Reshaping a nanobody against a DinB family protein

The target is a DinB family protein from Bacteroidota, or possibly one domain of it. The site is a largely helical patch that mixes nonpolar and charged side chains, and the binder is a 114-residue nanobody. Every binding outcome here is inferred from computed structures; nothing has been measured.

Target sequence: MNKEGIIQQLRVNHQKFCEAVLLLTDEEFISRANGKWTAGQQLDHIYRSVNALNLGLALPKFIIRLYAGKANRPSKTYEALIAKYKLRLGAGGKAVGRFLPREIGNKEKLSQKEKLINAVESLCKKINRYSEPQLDYYILPHPLLGKLTIREMLYFTIYHVEHHQNLTLKNLGK

Starting nanobody: DVQLQESGGGLVQAGGSLRLSCAASGSISNFLMAGWWRQAPGKEREFVARILSNGFIKLADSVKGRFTISIDSAENTLALQMNRLKPEDTAVYYCFALAQGVYWGQGTQVTVSS

Residues are numbered sequentially along each chain, without an antibody numbering scheme. The target offers Val12, Lys16, Glu19, Ala20, Leu23, Glu28, Gln165, Asn166 and Leu169 from helices, and Leu24, Thr25, Leu172 and Lys174 from loops. The starting nanobody meets it with all three CDR loops and some framework. Mutations always refer to the nanobody, and each mutant is built on the running best, initially the starting design.

Mutant 1. L32D/F96V changes Leu32 in CDR1, which rests on target Leu169, and Phe96 in CDR3, which rests on target Leu23. The predicted verdict is neutral, so the running best stays. Asp32 keeps the Leu169 contact and forms a salt bridge with target Lys16, while Val96 still reaches Leu23. Both mutations may be harmless, or the new charge pair may offset a smaller nonpolar surface.

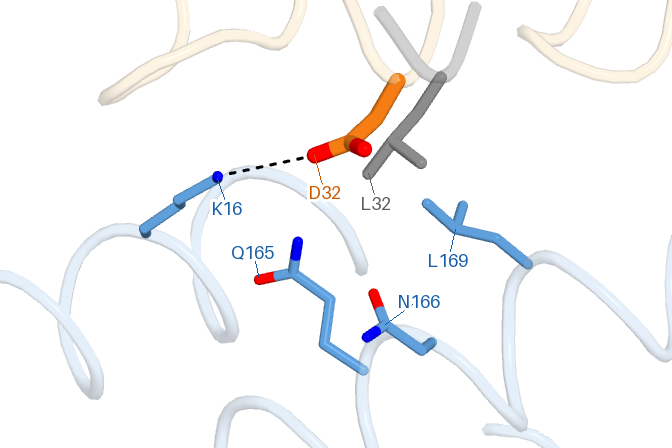
L32D beside target Lys16, Gln165, Asn166 and Leu169, with the old side chain in gray, the new one in orange and target residues in blue. Throughout, dashed lines are the polar contacts of just the one model drawn; the text goes by what most predictions agree on, which may be fewer bonds.

Mutant 2. F96L/L98N alters two CDR3 residues: Phe96, against target Leu23, and Leu98, against target Lys16 and Ala20. The model calls this a badly impaired binder and finds no reliable pose. A polar amide in place of leucine could spoil the nonpolar packing, though the two mutations cannot be separated.

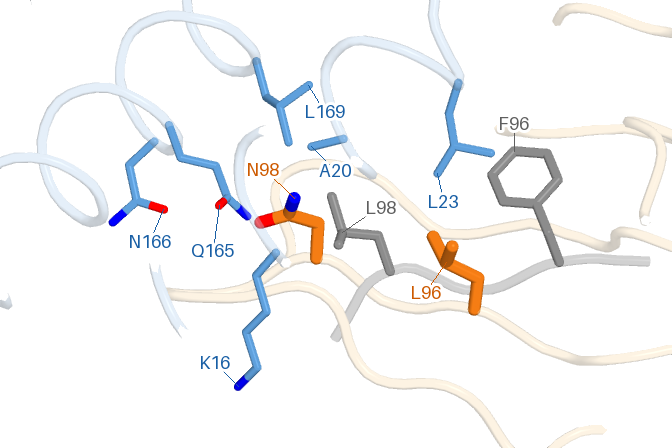
F96L/L98N with target Lys16, Ala20, Leu23 and Leu169.

Mutant 3. R50N/K58H replaces two CDR2 residues that meet target Glu28, Arg50 through a salt bridge and Lys58 through packing. Against the running best, predicted binding is far weaker, with no convincing placement on the target. Asparagine is neutral and histidine mostly so, which probably leaves the glutamate without a positive partner.

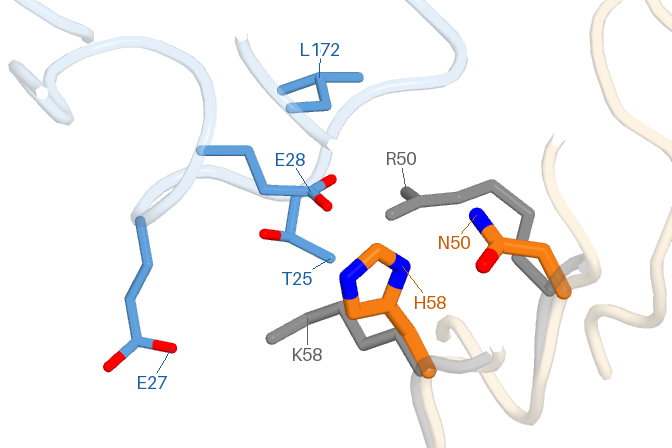
R50N/K58H overlaid on the earlier design's pose, near target Thr25, Glu27, Glu28 and Leu172.

Mutant 4. L32P/R50L swaps out Leu32, which lies on target Leu169, and Arg50, the partner of target Glu28. The prediction is sharply reduced binding, and the complex is left uncertain. Leucine cannot form a salt bridge, and proline may distort CDR1; either could be responsible.

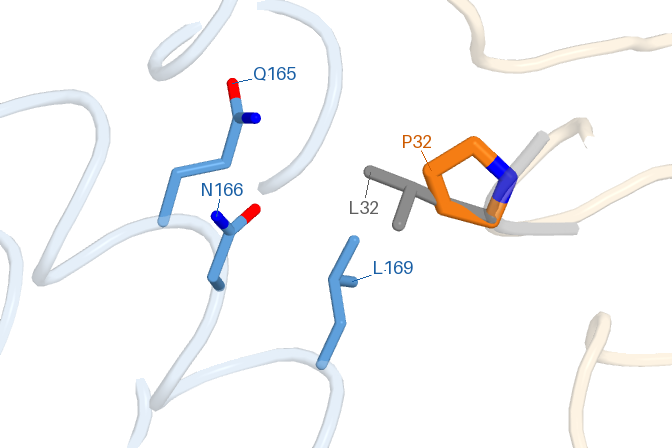
L32P overlaid on the earlier design's pose, near target Gln165, Asn166 and Leu169.

Mutant 5. L98G removes the CDR3 side chain that sits against target Lys16 and Ala20. The computed verdict is a large loss, without a dependable pose. This time a single mutation accounts for it. Glycine likely leaves a gap against the helix and makes the loop more flexible.

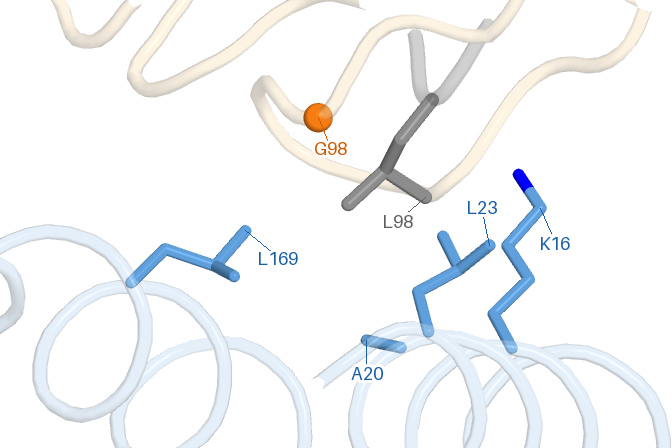
L98G with target Lys16, Ala20, Leu23 and Leu169.

Mutant 6. F96W enlarges the aromatic ring that touches target Leu23. The result is an impaired binder in the model. Trp96 still meets Leu23, nanobody Asn30 gains a backbone hydrogen bond to target Lys16, and nanobody Leu32 picks up target Lys16 and Gln165. These extra contacts do not explain a loss, though the bulkier ring may fit less comfortably.

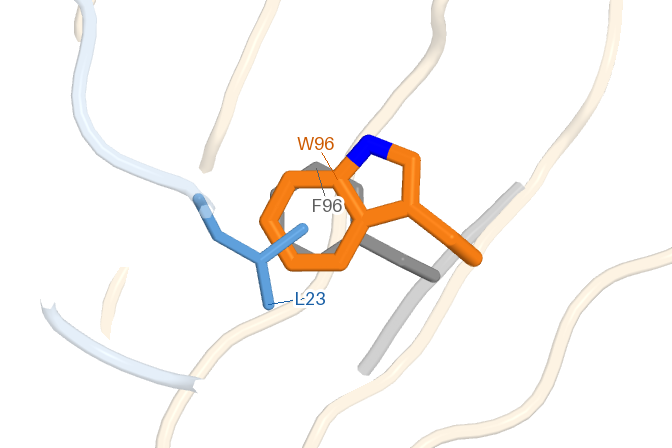
F96W next to target Leu23.

Mutant 7. L52I/Q100R changes Leu52 in CDR2, which leans on target Leu172, and Gln100 in CDR3, which grazes target Lys16. Predicted binding is about equivalent, and the running best is unchanged. Ile52 shifts to target Leu169, while Arg100 only brushes target Gln8 and Val12. Nanobody Leu32 gains Lys16 and Gln165, but nanobody Ala99 loses its backbone hydrogen bond to Lys16, so the changes may cancel.

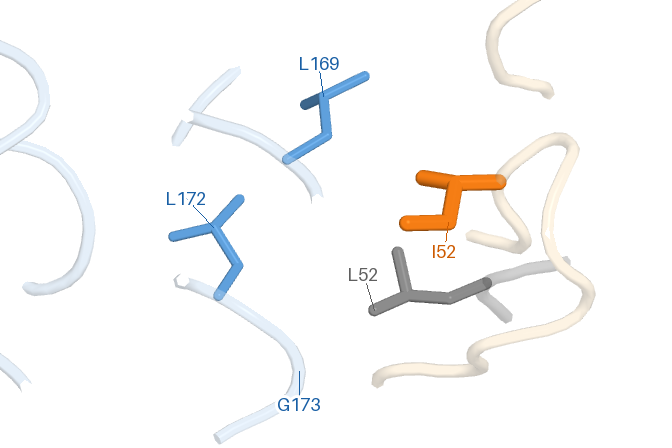
L52I with target Leu169, Leu172 and Gly173.

Mutant 8. R50V/F96I puts branched nonpolar residues in place of Arg50, paired with target Glu28, and Phe96, lying on target Leu23. The model expects much poorer binding and cannot place the nanobody with confidence. Since the similar Val96 was tolerated in mutant 1, the missing salt bridge is the likelier cause.

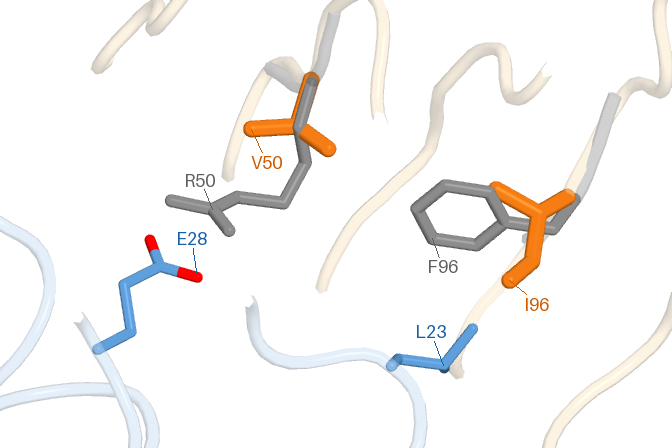
R50V/F96I overlaid on the earlier design's pose, near target Leu23 and Glu28.

Mutant 9. G101V adds a side chain to a CDR3 glycine that only skims target Lys16. The predicted verdict is a gain, and this becomes the running best. Val101 makes no lasting target contact. Elsewhere in the nanobody, Met33 gains target Ala20, Leu32 gains target Lys16 and Gln165, and Ala99 loses its backbone hydrogen bond to Lys16. The benefit seems indirect, perhaps because valine restricts the loop's shape.

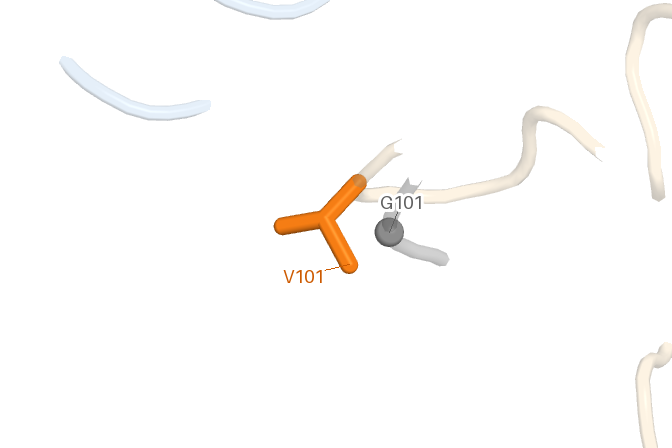
G101V with the old binder overlaid on the new pose, and no target residue close enough to draw.

Mutant 10. R50T/Q100M replaces Arg50, bridged to target Glu28, and Gln100, which now rests on target Val12. As modelled, this is a severely impaired binder with no trustworthy pose. Threonine is polar but short and uncharged, so the lost bridge is again a suspect, although Met100 may contribute.

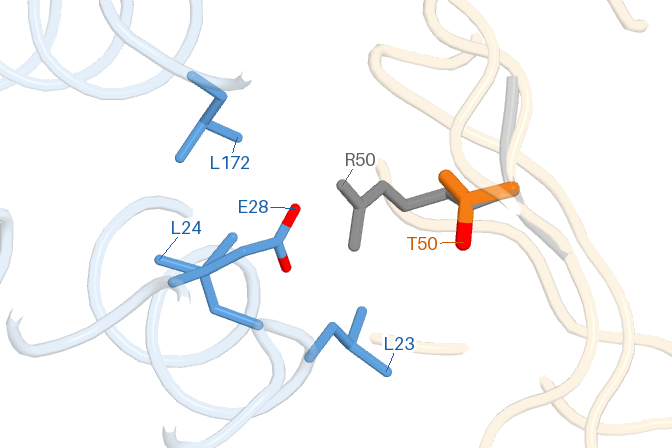
R50T overlaid on the earlier design's pose, near target Leu23, Leu24, Glu28 and Leu172.

Mutant 11. S53G/A99L changes Ser53 in CDR2, which has no consistent target contact, and Ala99 in CDR3, now just grazing target Lys16. Predicted binding is stronger than for the running best, and both mutations carry forward. Gly53 still makes no regular contact, and Leu99 only brushes Lys16. The contacts do not explain the gain, and neither mutation can claim it alone.

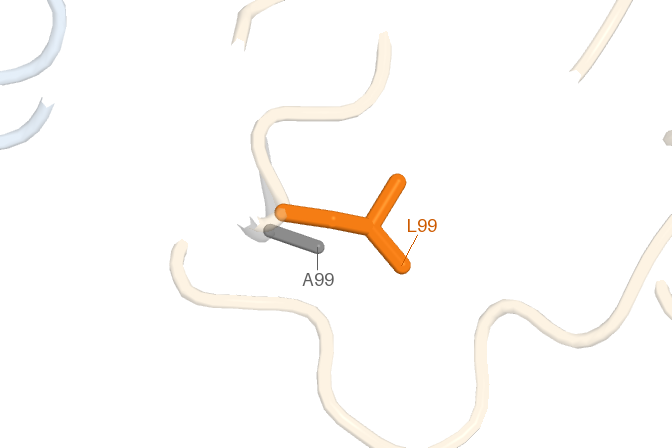
A99L, with no target residue close enough to draw.

Mutant 12. F96K puts a positive charge where the phenyl ring meets target Leu23. The predicted call is greatly reduced binding, and no reliable complex emerges. Nanobody Met33, Trp37 and Trp104 also gather around Leu23, so lysine would probably have to bury its charge in nonpolar surroundings.

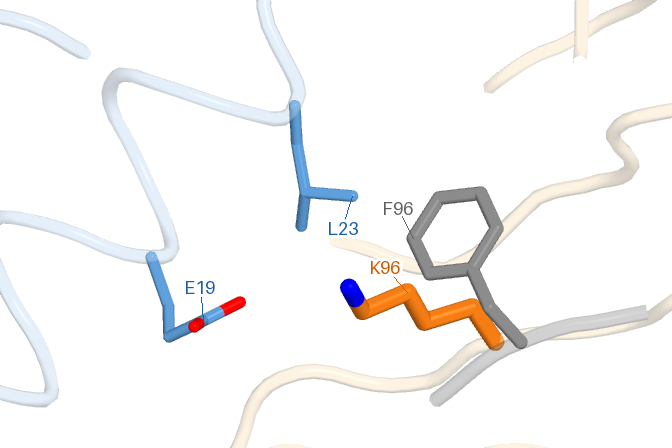
F96K with target Glu19 and Leu23.

Mutant 13. L32I/L98Q alters two leucines. Leu32 now covers target Lys16, Gln165 and Leu169, and Leu98 covers target Glu19, Ala20 and Leu23. The computed verdict is a heavy loss. Ile32 only grazes its three partners. Gln98 keeps its neighbors and adds a hydrogen bond to the backbone of Lys16, and nanobody Val102 reaches Leu23. Looser packing at 32, a polar group at 98, or both apparently outweigh those additions.

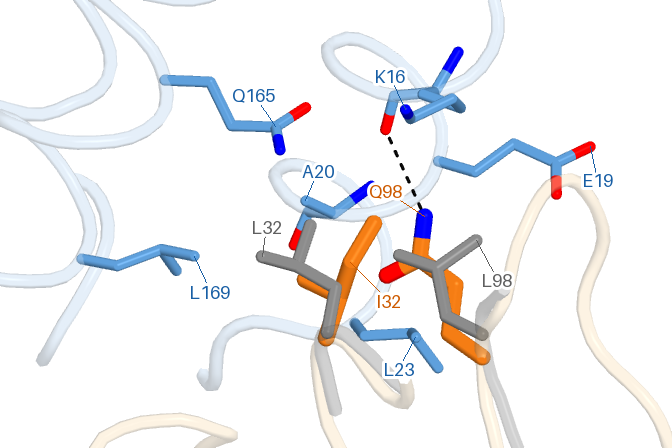
L32I/L98Q with target Lys16, Glu19, Ala20, Leu23, Gln165 and Leu169.

Mutant 14. N54D/V102L changes Asn54 in CDR2, which has no stable target contact, and Val102 in CDR3, which lies against target Glu19. The model rates this an improved binder, making it the running best. Leu102 spans Glu19 and Leu23, and Asp54 lightly touches target Lys174. Target Lys16 gains a backbone hydrogen bond with nanobody Leu99 and another hydrogen bond with nanobody Gln100. Fuller coverage of Leu23 and charge attraction to Lys174 could both help, but neither is tested alone.

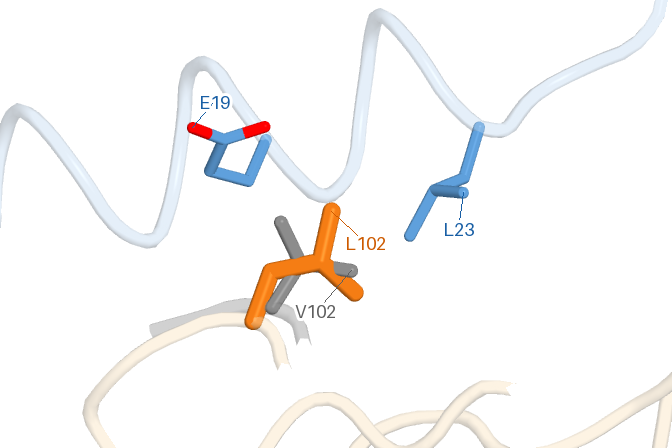
V102L with target Glu19 and Leu23.

Mutant 15. R50F exchanges the arginine that pairs with target Glu28 for an aromatic ring. Predicted binding is far weaker than for the running best, with no credible pose. Here the arginine is changed alone, and phenylalanine's failure to replace it suggests that the position needs charge and hydrogen bonding as well as size.

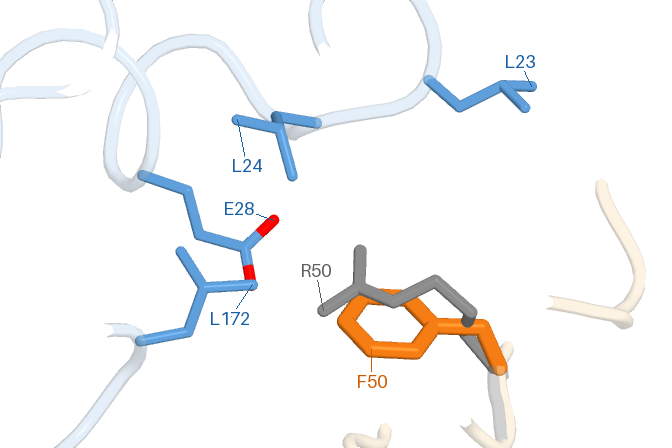
R50F overlaid on the earlier design's pose, near target Leu23, Leu24, Glu28 and Leu172.

The overall best is mutant 14, carrying S53G/N54D/A99L/G101V/V102L. Its modelled interface is confident, and it is predicted to bind far better than the starting design.

Final nanobody: DVQLQESGGGLVQAGGSLRLSCAASGSISNFLMAGWWRQAPGKEREFVARILGDGFIKLADSVKGRFTISIDSAENTLALQMNRLKPEDTAVYYCFALLQVLYWGQGTQVTVSS

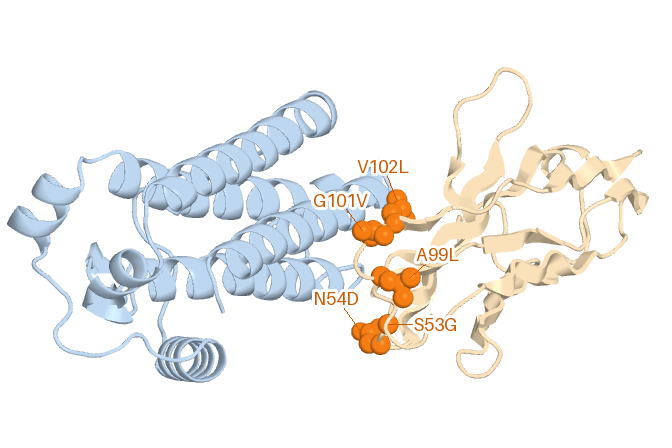
The whole final complex, with the target in pale blue, the nanobody in pale orange and the side chains that differ from the start as orange spheres.

For this target, the predictions favor a nonpolar cover over Leu23 and Ala20, with a salt bridge alongside. The nanobody supplies that cover through Met33, Trp37, Phe96, Leu98, Leu102 and Trp104. Position 98 does best as leucine: glycine fares badly alone, as do asparagine and glutamine in double mutants. Position 96 suits phenylalanine and tolerates valine alongside L32D, but the bulk of tryptophan and especially the charge of lysine are best avoided.

Target Glu28 appears to need nanobody Arg50, with Lys58 nearby, since every mutant lacking that arginine has much weaker predicted binding. Nanobody Leu32 fits against target Lys16, Gln165 and Leu169, though aspartate there is tolerated alongside F96V. With those anchors intact, the predictions favor refining the edges: larger nonpolar residues at CDR3 positions 99, 101 and 102, and Gly53 and Asp54 in CDR2. Of these, only Val101 earns its predicted gain alone.